# Editing a minibinder against ribose 5-phosphate isomerase B

The target is bacterial ribose 5-phosphate isomerase B.

Target sequence: MRTVAIAGDHTAVALKAAIRQHLRGRGLAVHDLGTETSEPVDYPDTAAAVAKQVARREADAGIVIDGAGLGSAIAANKIDGVRAAMCTTRTLARYAREHNGANVLALGATLLTPDDALAIVDTFLGTAMREPRYMRRLAKIRQLEERQG

Starting binder sequence: MDKLDKEELKDLIEFIINNRALNIDLSDEEHREIIIRVIKEAGYDTSDYKPKYSLEEVLDYIDKLK

In silico complex, binder last:
Amino acid sequence: MRTVAIAGDHTAVALKAAIRQHLRGRGLAVHDLGTETSEPVDYPDTAAAVAKQVARREADAGIVIDGAGLGSAIAANKIDGVRAAMCTTRTLARYAREHNGANVLALGATLLTPDDALAIVDTFLGTAMREPRYMRRLAKIRQLEERQG
Amino acid sequence: MDKLDKEELKDLIEFIINNRALNIDLSDEEHREIIIRVIKEAGYDTSDYKPKYSLEEVLDYIDKLK
Repeated sequence: MRTVAIAGDHTAVALKAAIRQHLRGRGLAVHDLGTETSEPVDYPDTAAAVAKQVARREADAGIVIDGAGLGSAIAANKIDGVRAAMCTTRTLARYAREHNGANVLALGATLLTPDDALAIVDTFLGTAMREPRYMRRLAKIRQLEERQG
Repeated sequence: MDKLDKEELKDLIEFIINNRALNIDLSDEEHREIIIRVIKEAGYDTSDYKPKYSLEEVLDYIDKLK
């Protein structure tokens, strides 16, 4: 894990900045794709920017933030090759990685303290999938994308 | 778990090794063991499996399975 793409809508500016600083302090490259002000932006645009970098292998993982994180997860999942998971706990972050091979983390700025968000981020980025049966399920998710596209 | 035919198994192995989110590196012994387990769980005997360090080597092994 070397490069993380991050974006958030206008509700997420402070949390995104805290996460960016945290990741850079740990030696990760961080591609911050916006937004930086309180001017309203549409969460599908910020989610798509991150999801596309992950799908194009320009980042190893992505983090998308909006008010609740749900819309960003929905939007990111429309990009083939992306598996976005909204996580409100460290346990969900571990499960999303270990069982589901998620490559984009969605966070709700209104649902999380900064400390909880940082713990979720660390768990998400630090957990790996190792069980063959979960890997087979990921391949089936990929097949769904191919059949529709 | 249902047995995969060889073509299905090769497709799965390619997906696993090429998926960056899984971060499989065949230079790592633990990662090589994961690949062996995938083949076993797909229904094949791997008792003769010797270490392999590239996708091509793994695919060649699968082609020769009985």

All structures and binding changes here are computed predictions, not measurements.

## M1W + V38E

The starting design is the first baseline. Its loop residue M1 rests against target R136, and V38, in helix 2, against target P132. Does M1W + V38E enhance predicted binding?

No, it is diminished, and the variant has no reliable placement on the target. A charge beside the nonpolar proline ring may be unfavorable, though the bulky tryptophan could also be responsible.

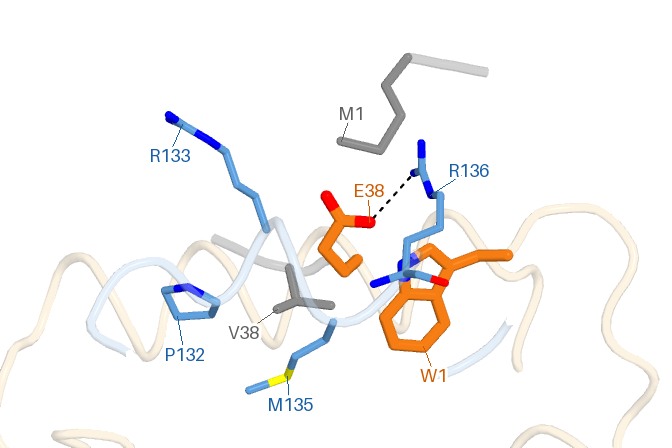
V38E and M1W near target P132, R133, M135 and R136, with old side chains gray, new ones orange and target residues blue. Here and below, any dashes link polar atoms that lie close in one sampled model; only those that persist from model to model count as bonds in the text.

## F15S + L22V

Binder F15, in helix 1, touches target L138, A139 and R142. Binder loop residue L22 lies against target M129, M135 and L138 and makes a backbone hydrogen bond to R130. How does F15S + L22V affect affinity?

Predicted affinity decreases, and the binding geometry is uncertain. Both edits shrink side chains that cover a largely hydrophobic patch, so lost packing is a plausible cause.

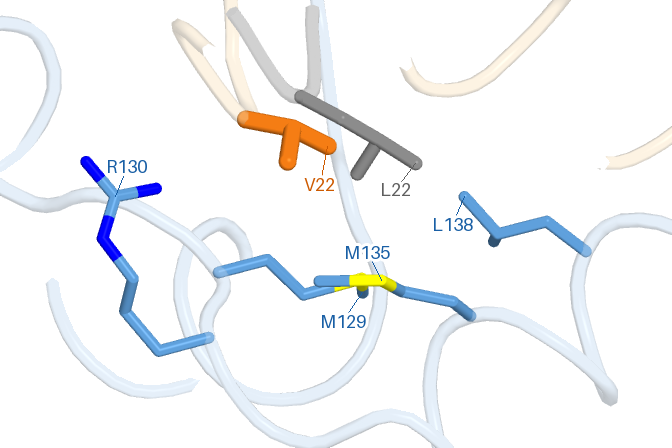
L22V with target M129, R130, M135 and L138.

## R37L

Binder R37, in helix 2, forms a salt bridge with target E131 and leans on P132. Would R37L bind better or worse than the baseline?

Worse: predicted binding drops, with no dependable pose. Leucine cannot pair with the glutamate, which probably accounts for the loss.

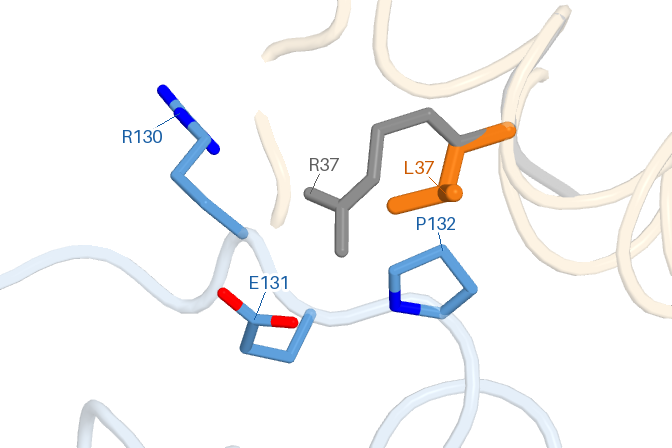
R37L, laid onto the baseline pose, near target R130, E131 and P132.

## A21S + L22K

Binder loop residue A21 only grazes target R83, R97, G101 and N103, while its neighbor L22 occupies the hydrophobic patch. Is A21S + L22K tolerated without loss of affinity?

No, predicted affinity falls, and the new contacts cannot be trusted. Lysine's charge may be a poor match for that patch, but the serine's effect cannot be separated out.

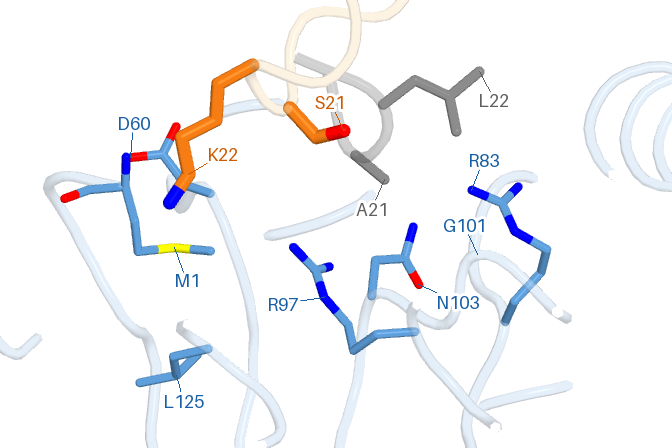
L22K and A21S, laid onto the baseline pose, with target residues including R83, R97, G101 and N103.

## R37Q

Binder R37 offers a positive charge to target E131 and a long side chain to P132. Does R37Q make the binder stick better?

No, modelled binding is worse, and no clear pose emerges. Glutamine is polar but neutral, so this result and R37L together suggest that the charge matters.

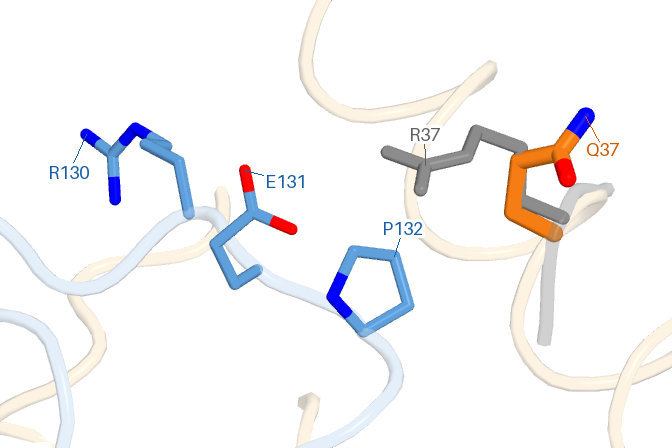
R37Q beside target R130, E131 and P132.

## N19I + L22E

In the binder's loop, N19 brushes target R83, and L22 meets target M129, M135 and L138. Is binding enhanced by N19I + L22E?

No, predicted binding is diminished, and the arrangement of the complex is unclear. Burying glutamate among nonpolar groups is likely costly, and isoleucine offers the arginine no polar partner.

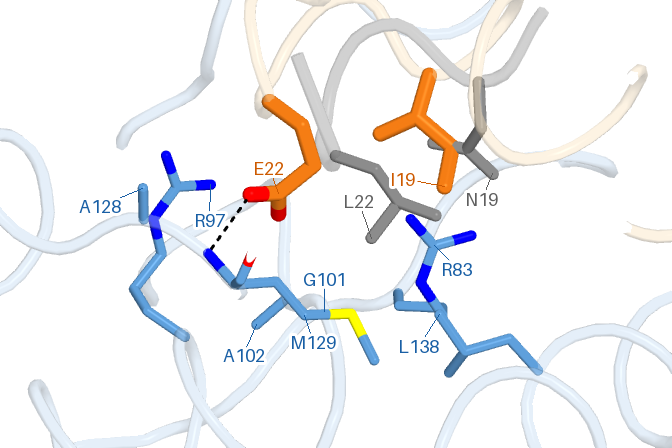
L22E and N19I with target residues including R83, R97, M129 and L138.

## L22Q + R37M

Binder L22 covers the hydrophobic patch, and binder R37 pairs with target E131. What does L22Q + R37M do to affinity?

Computed affinity decreases, leaving no credible pose. Either edit could be at fault, since one makes a nonpolar contact polar and the other removes the charge needed for a salt bridge.

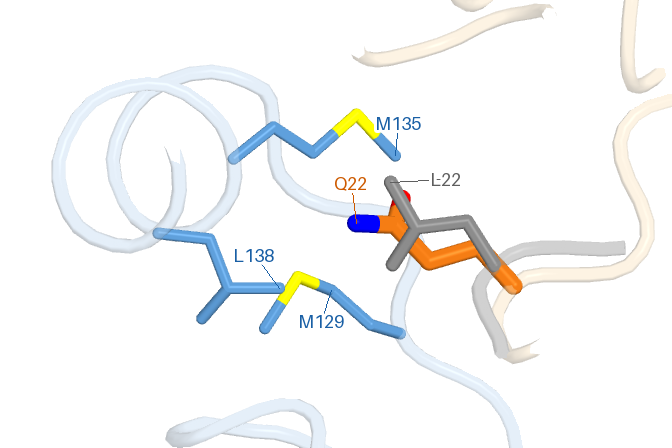
L22Q, laid onto the baseline pose, with target M129, M135 and L138.

## E41L

Binder E41, in helix 2, sits against target P132. If you were choosing a variant to order, should you expect better or worse binding from E41L?

Worse: predicted binding drops, and the binder cannot be placed reliably. The proline contact does not explain this, although glutamate may suit the arginine-rich surface nearby.

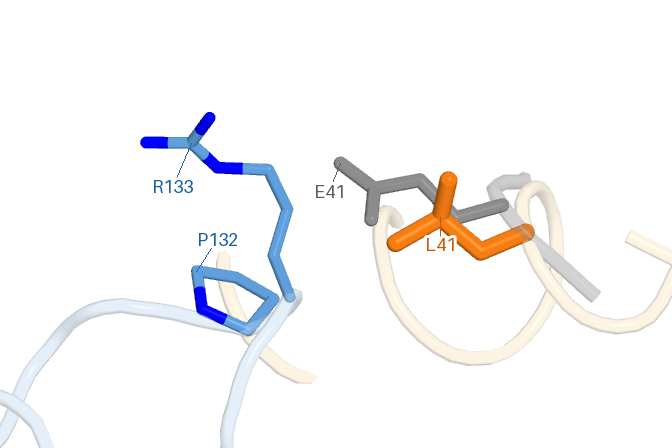
E41L beside target P132 and R133.

## A42L

Binder A42, also in helix 2, makes only glancing contact with target R136. Can the binder accept A42L without losing affinity?

No, it loses predicted affinity, and its contacts are unresolved. There may be too little room for leucine here.

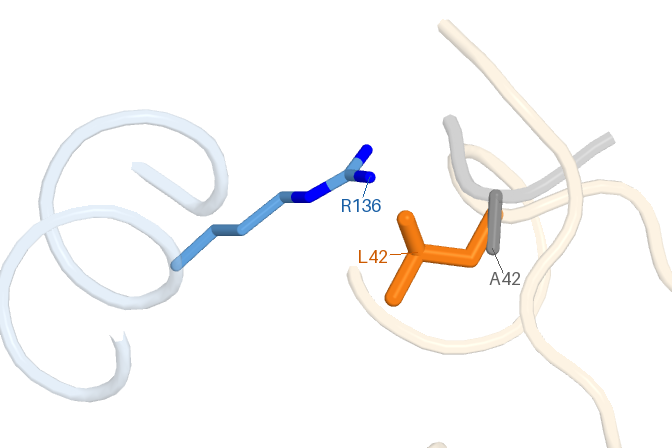
A42L beside target R136.

## L22Y

Binder L22 nestles among target M129, M135 and L138. Does L22Y help the binder hold on?

No, predicted binding worsens, without a trustworthy pose. This edit isolates position 22 and suggests that the patch fits leucine better than a larger ring bearing a hydroxyl.

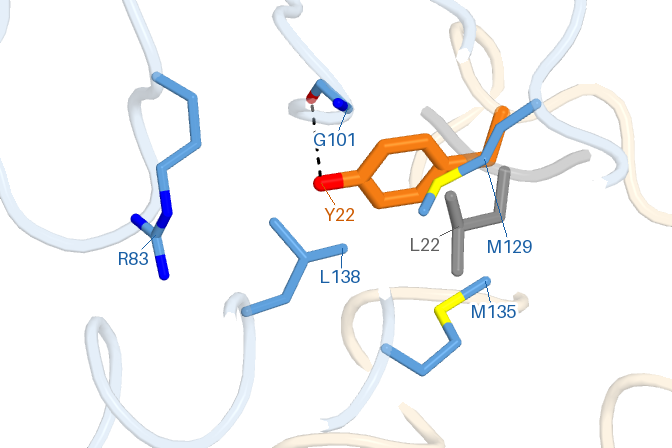
L22Y with target R83, G101, M129, M135 and L138.

## F15L + N23M

Binder F15 lies against target L138, A139 and R142, while binder loop residue N23 just reaches target R130. Does F15L + N23M enhance binding?

Yes, predicted binding is enhanced, and this variant becomes the baseline. L15 keeps contact with target L138 and R142. M23 touches target M1 and A128 and makes a backbone hydrogen bond to R130.

Elsewhere, binder R20 settles against target D60, binder A21 meets target N103, and binder E41 gains a backbone hydrogen bond to target R136. Leucine preserves hydrophobic character and methionine adds nonpolar reach, which may seat the binder better, but neither edit can take the credit alone.

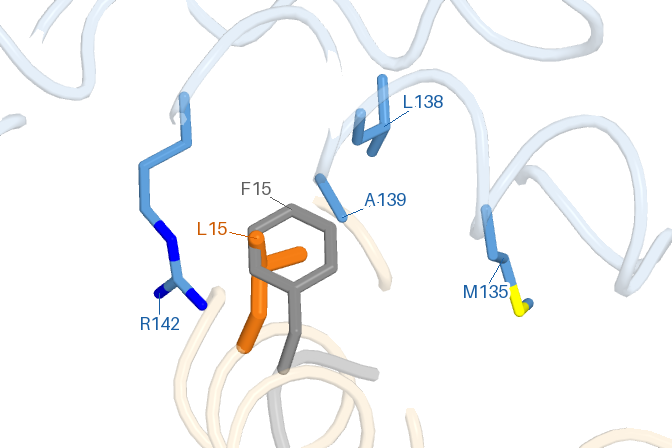
F15L with target M135, L138, A139 and R142.

## I16V

Binder I16, in helix 1, contacts target M135. What is the effect of I16V on affinity?

Predicted affinity increases, and the edit joins the baseline. V16 still touches target M135, as binder L12 now does. Binder L15 reaches target A139 and binder N19 hydrogen bonds to target R83, while binder M1 loses contact with target R136. Trimming one carbon may let the helix settle more snugly.

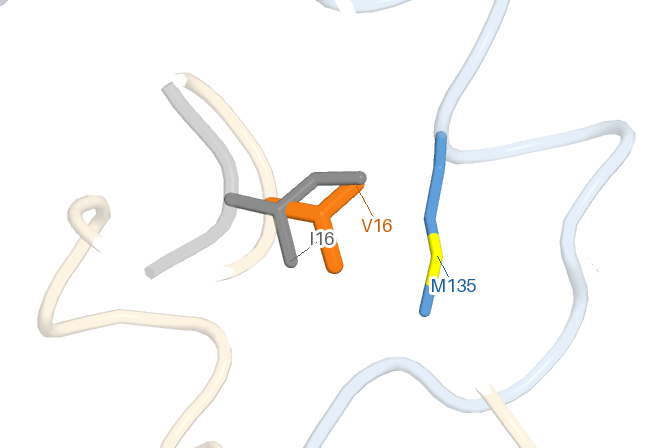
I16V beside target M135.

## D2F + V16A

Binder loop residue D2 makes a backbone hydrogen bond to target R136, and binder V16 rests on target M135. Does D2F + V16A bind better or worse than the baseline?

Far worse: predicted binding drops sharply, and the pose is in doubt. Alanine may be too short to reach the methionine, and phenylalanine removes a negative charge near the arginine.

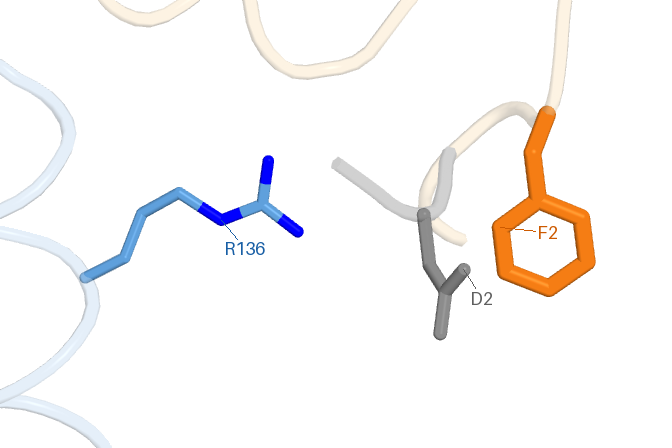
D2F, laid onto the baseline pose, near target R136.

## R20K + A21Q

Binder loop residue R20 lies against target R57 and D60, forming a salt bridge with D60 and a hydrogen bond to the backbone of R57, despite that residue's like charge. Binder A21 touches target N103 and has a backbone hydrogen bond to R97. Is R20K + A21Q tolerated?

No, predicted affinity falls steeply. K20 still touches target D60 but loses the salt bridge and the R57 contacts. Q21 keeps alanine's contacts, touches target D60, and adds hydrogen bonds to N103 and the D60 backbone.

Binder M1 regains target R136, but binder N19 loses its bond to target R83 and binder L22 leaves target M135. The new interactions apparently cannot make up for those lost.

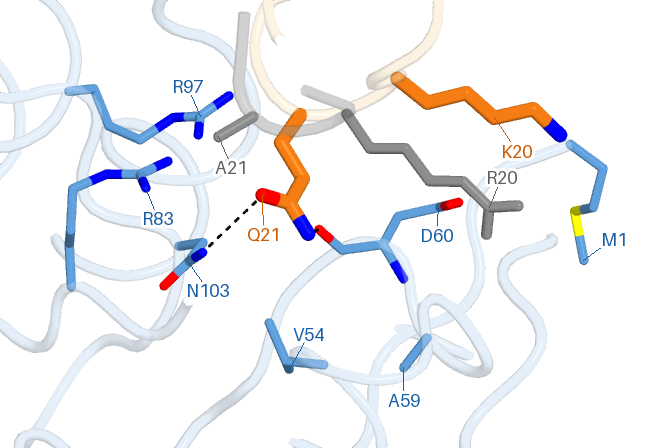
A21Q and R20K with target residues including D60, R83, R97 and N103.

## N19D

Binder N19 hydrogen bonds to target R83. Does N19D make the binder stick better?

Yes, it improves predicted binding and is carried forward. D19 forms a salt bridge with target R83, although binder M23 loses contact with target A128. Aspartate adds a complementary charge with little change in shape, the likely source of the gain.

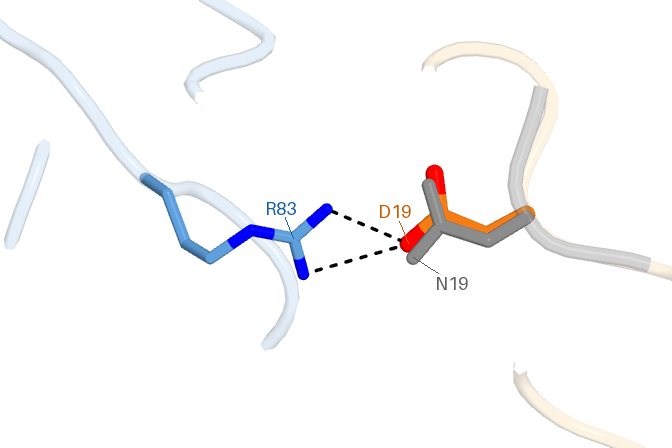
N19D beside target R83.

## M23F + R37Y

Binder M23 touches target M1, and binder R37 engages target E131 and P132. Is binding enhanced by M23F + R37Y?

No, predicted binding is greatly diminished, with no reliable view of the contacts. Losing the salt bridge would fit the earlier results at position 37, though the stiffer phenylalanine may contribute.

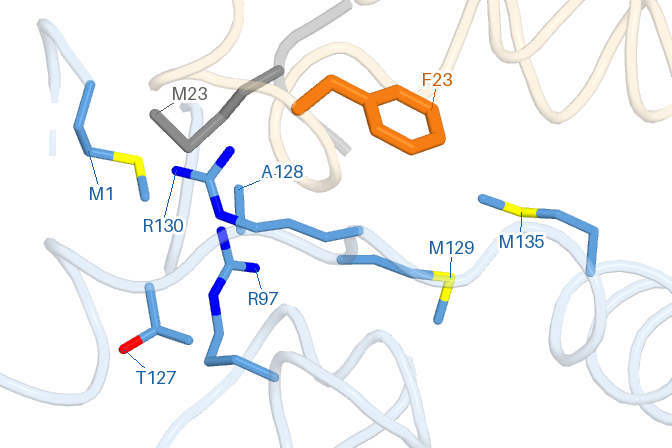
M23F with target residues including M1, A128, M129 and R130.

## V16E + R37P

Binder V16 sits against target M135, and binder R37 pairs with target E131 beside P132. How does V16E + R37P change affinity?

Predicted affinity decreases sharply, and no convincing pose remains. Glutamate puts a charge at a nonpolar contact, while proline cannot form the salt bridge and may distort helix 2. Either could explain the loss.

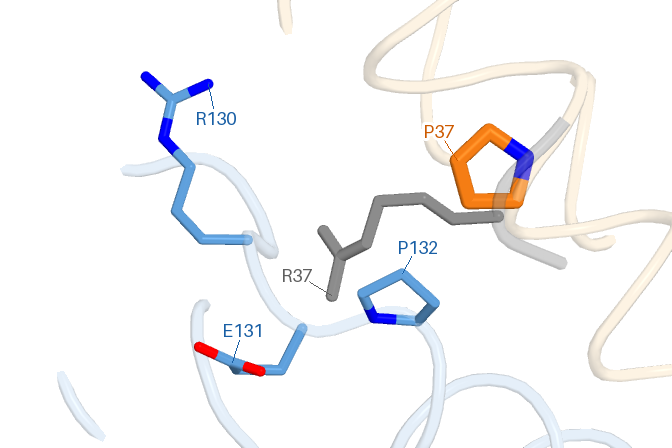
R37P near target R130, E131 and P132.

## What the target wants from a binder

The best design overall carries F15L + I16V + N19D + N23M. It is predicted to bind far better than the starting design, with a confidently modelled interface.

Final sequence: MDKLDKEELKDLIELVINDRALMIDLSDEEHREIIIRVIKEAGYDTSDYKPKYSLEEVLDYIDKLK

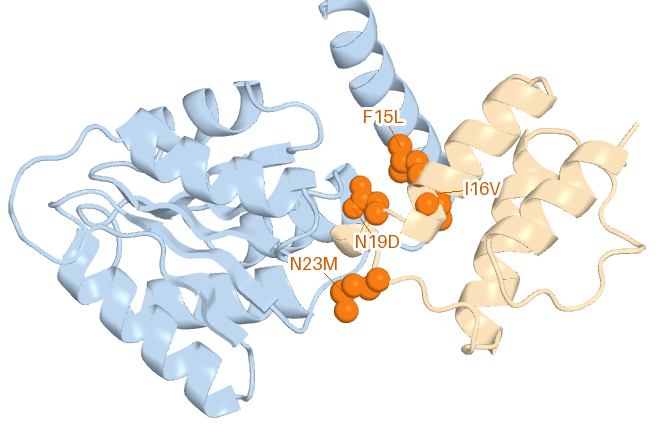
The final complex, with the target pale blue, the binder pale orange and side chains that differ from the start as orange spheres.

The predictions favor moderately sized hydrophobic side chains over target M135 and L138, supplied by binder L12, L15, V16, L22 and I34. Valine does better than isoleucine at position 16, while L15 and M23 are supported only as a pair.

Around this patch, they favor complementary charges: binder D19 with target R83, binder R20 with target D60, and binder R37 with target E131. Binder H31 also hydrogen bonds to target R130, binder V38 and E41 cover target P132, and the binder's N-terminus rests on target R136.

The predictions argue most directly against a neutral residue at binder position 37, tyrosine at 22, and leucine at 41 or 42. Less certainly, because the edits come in pairs, they discourage polar or charged side chains at 15, 16, 22 and 38, shrinking V16 or L22, and assuming that lysine can stand in for R20.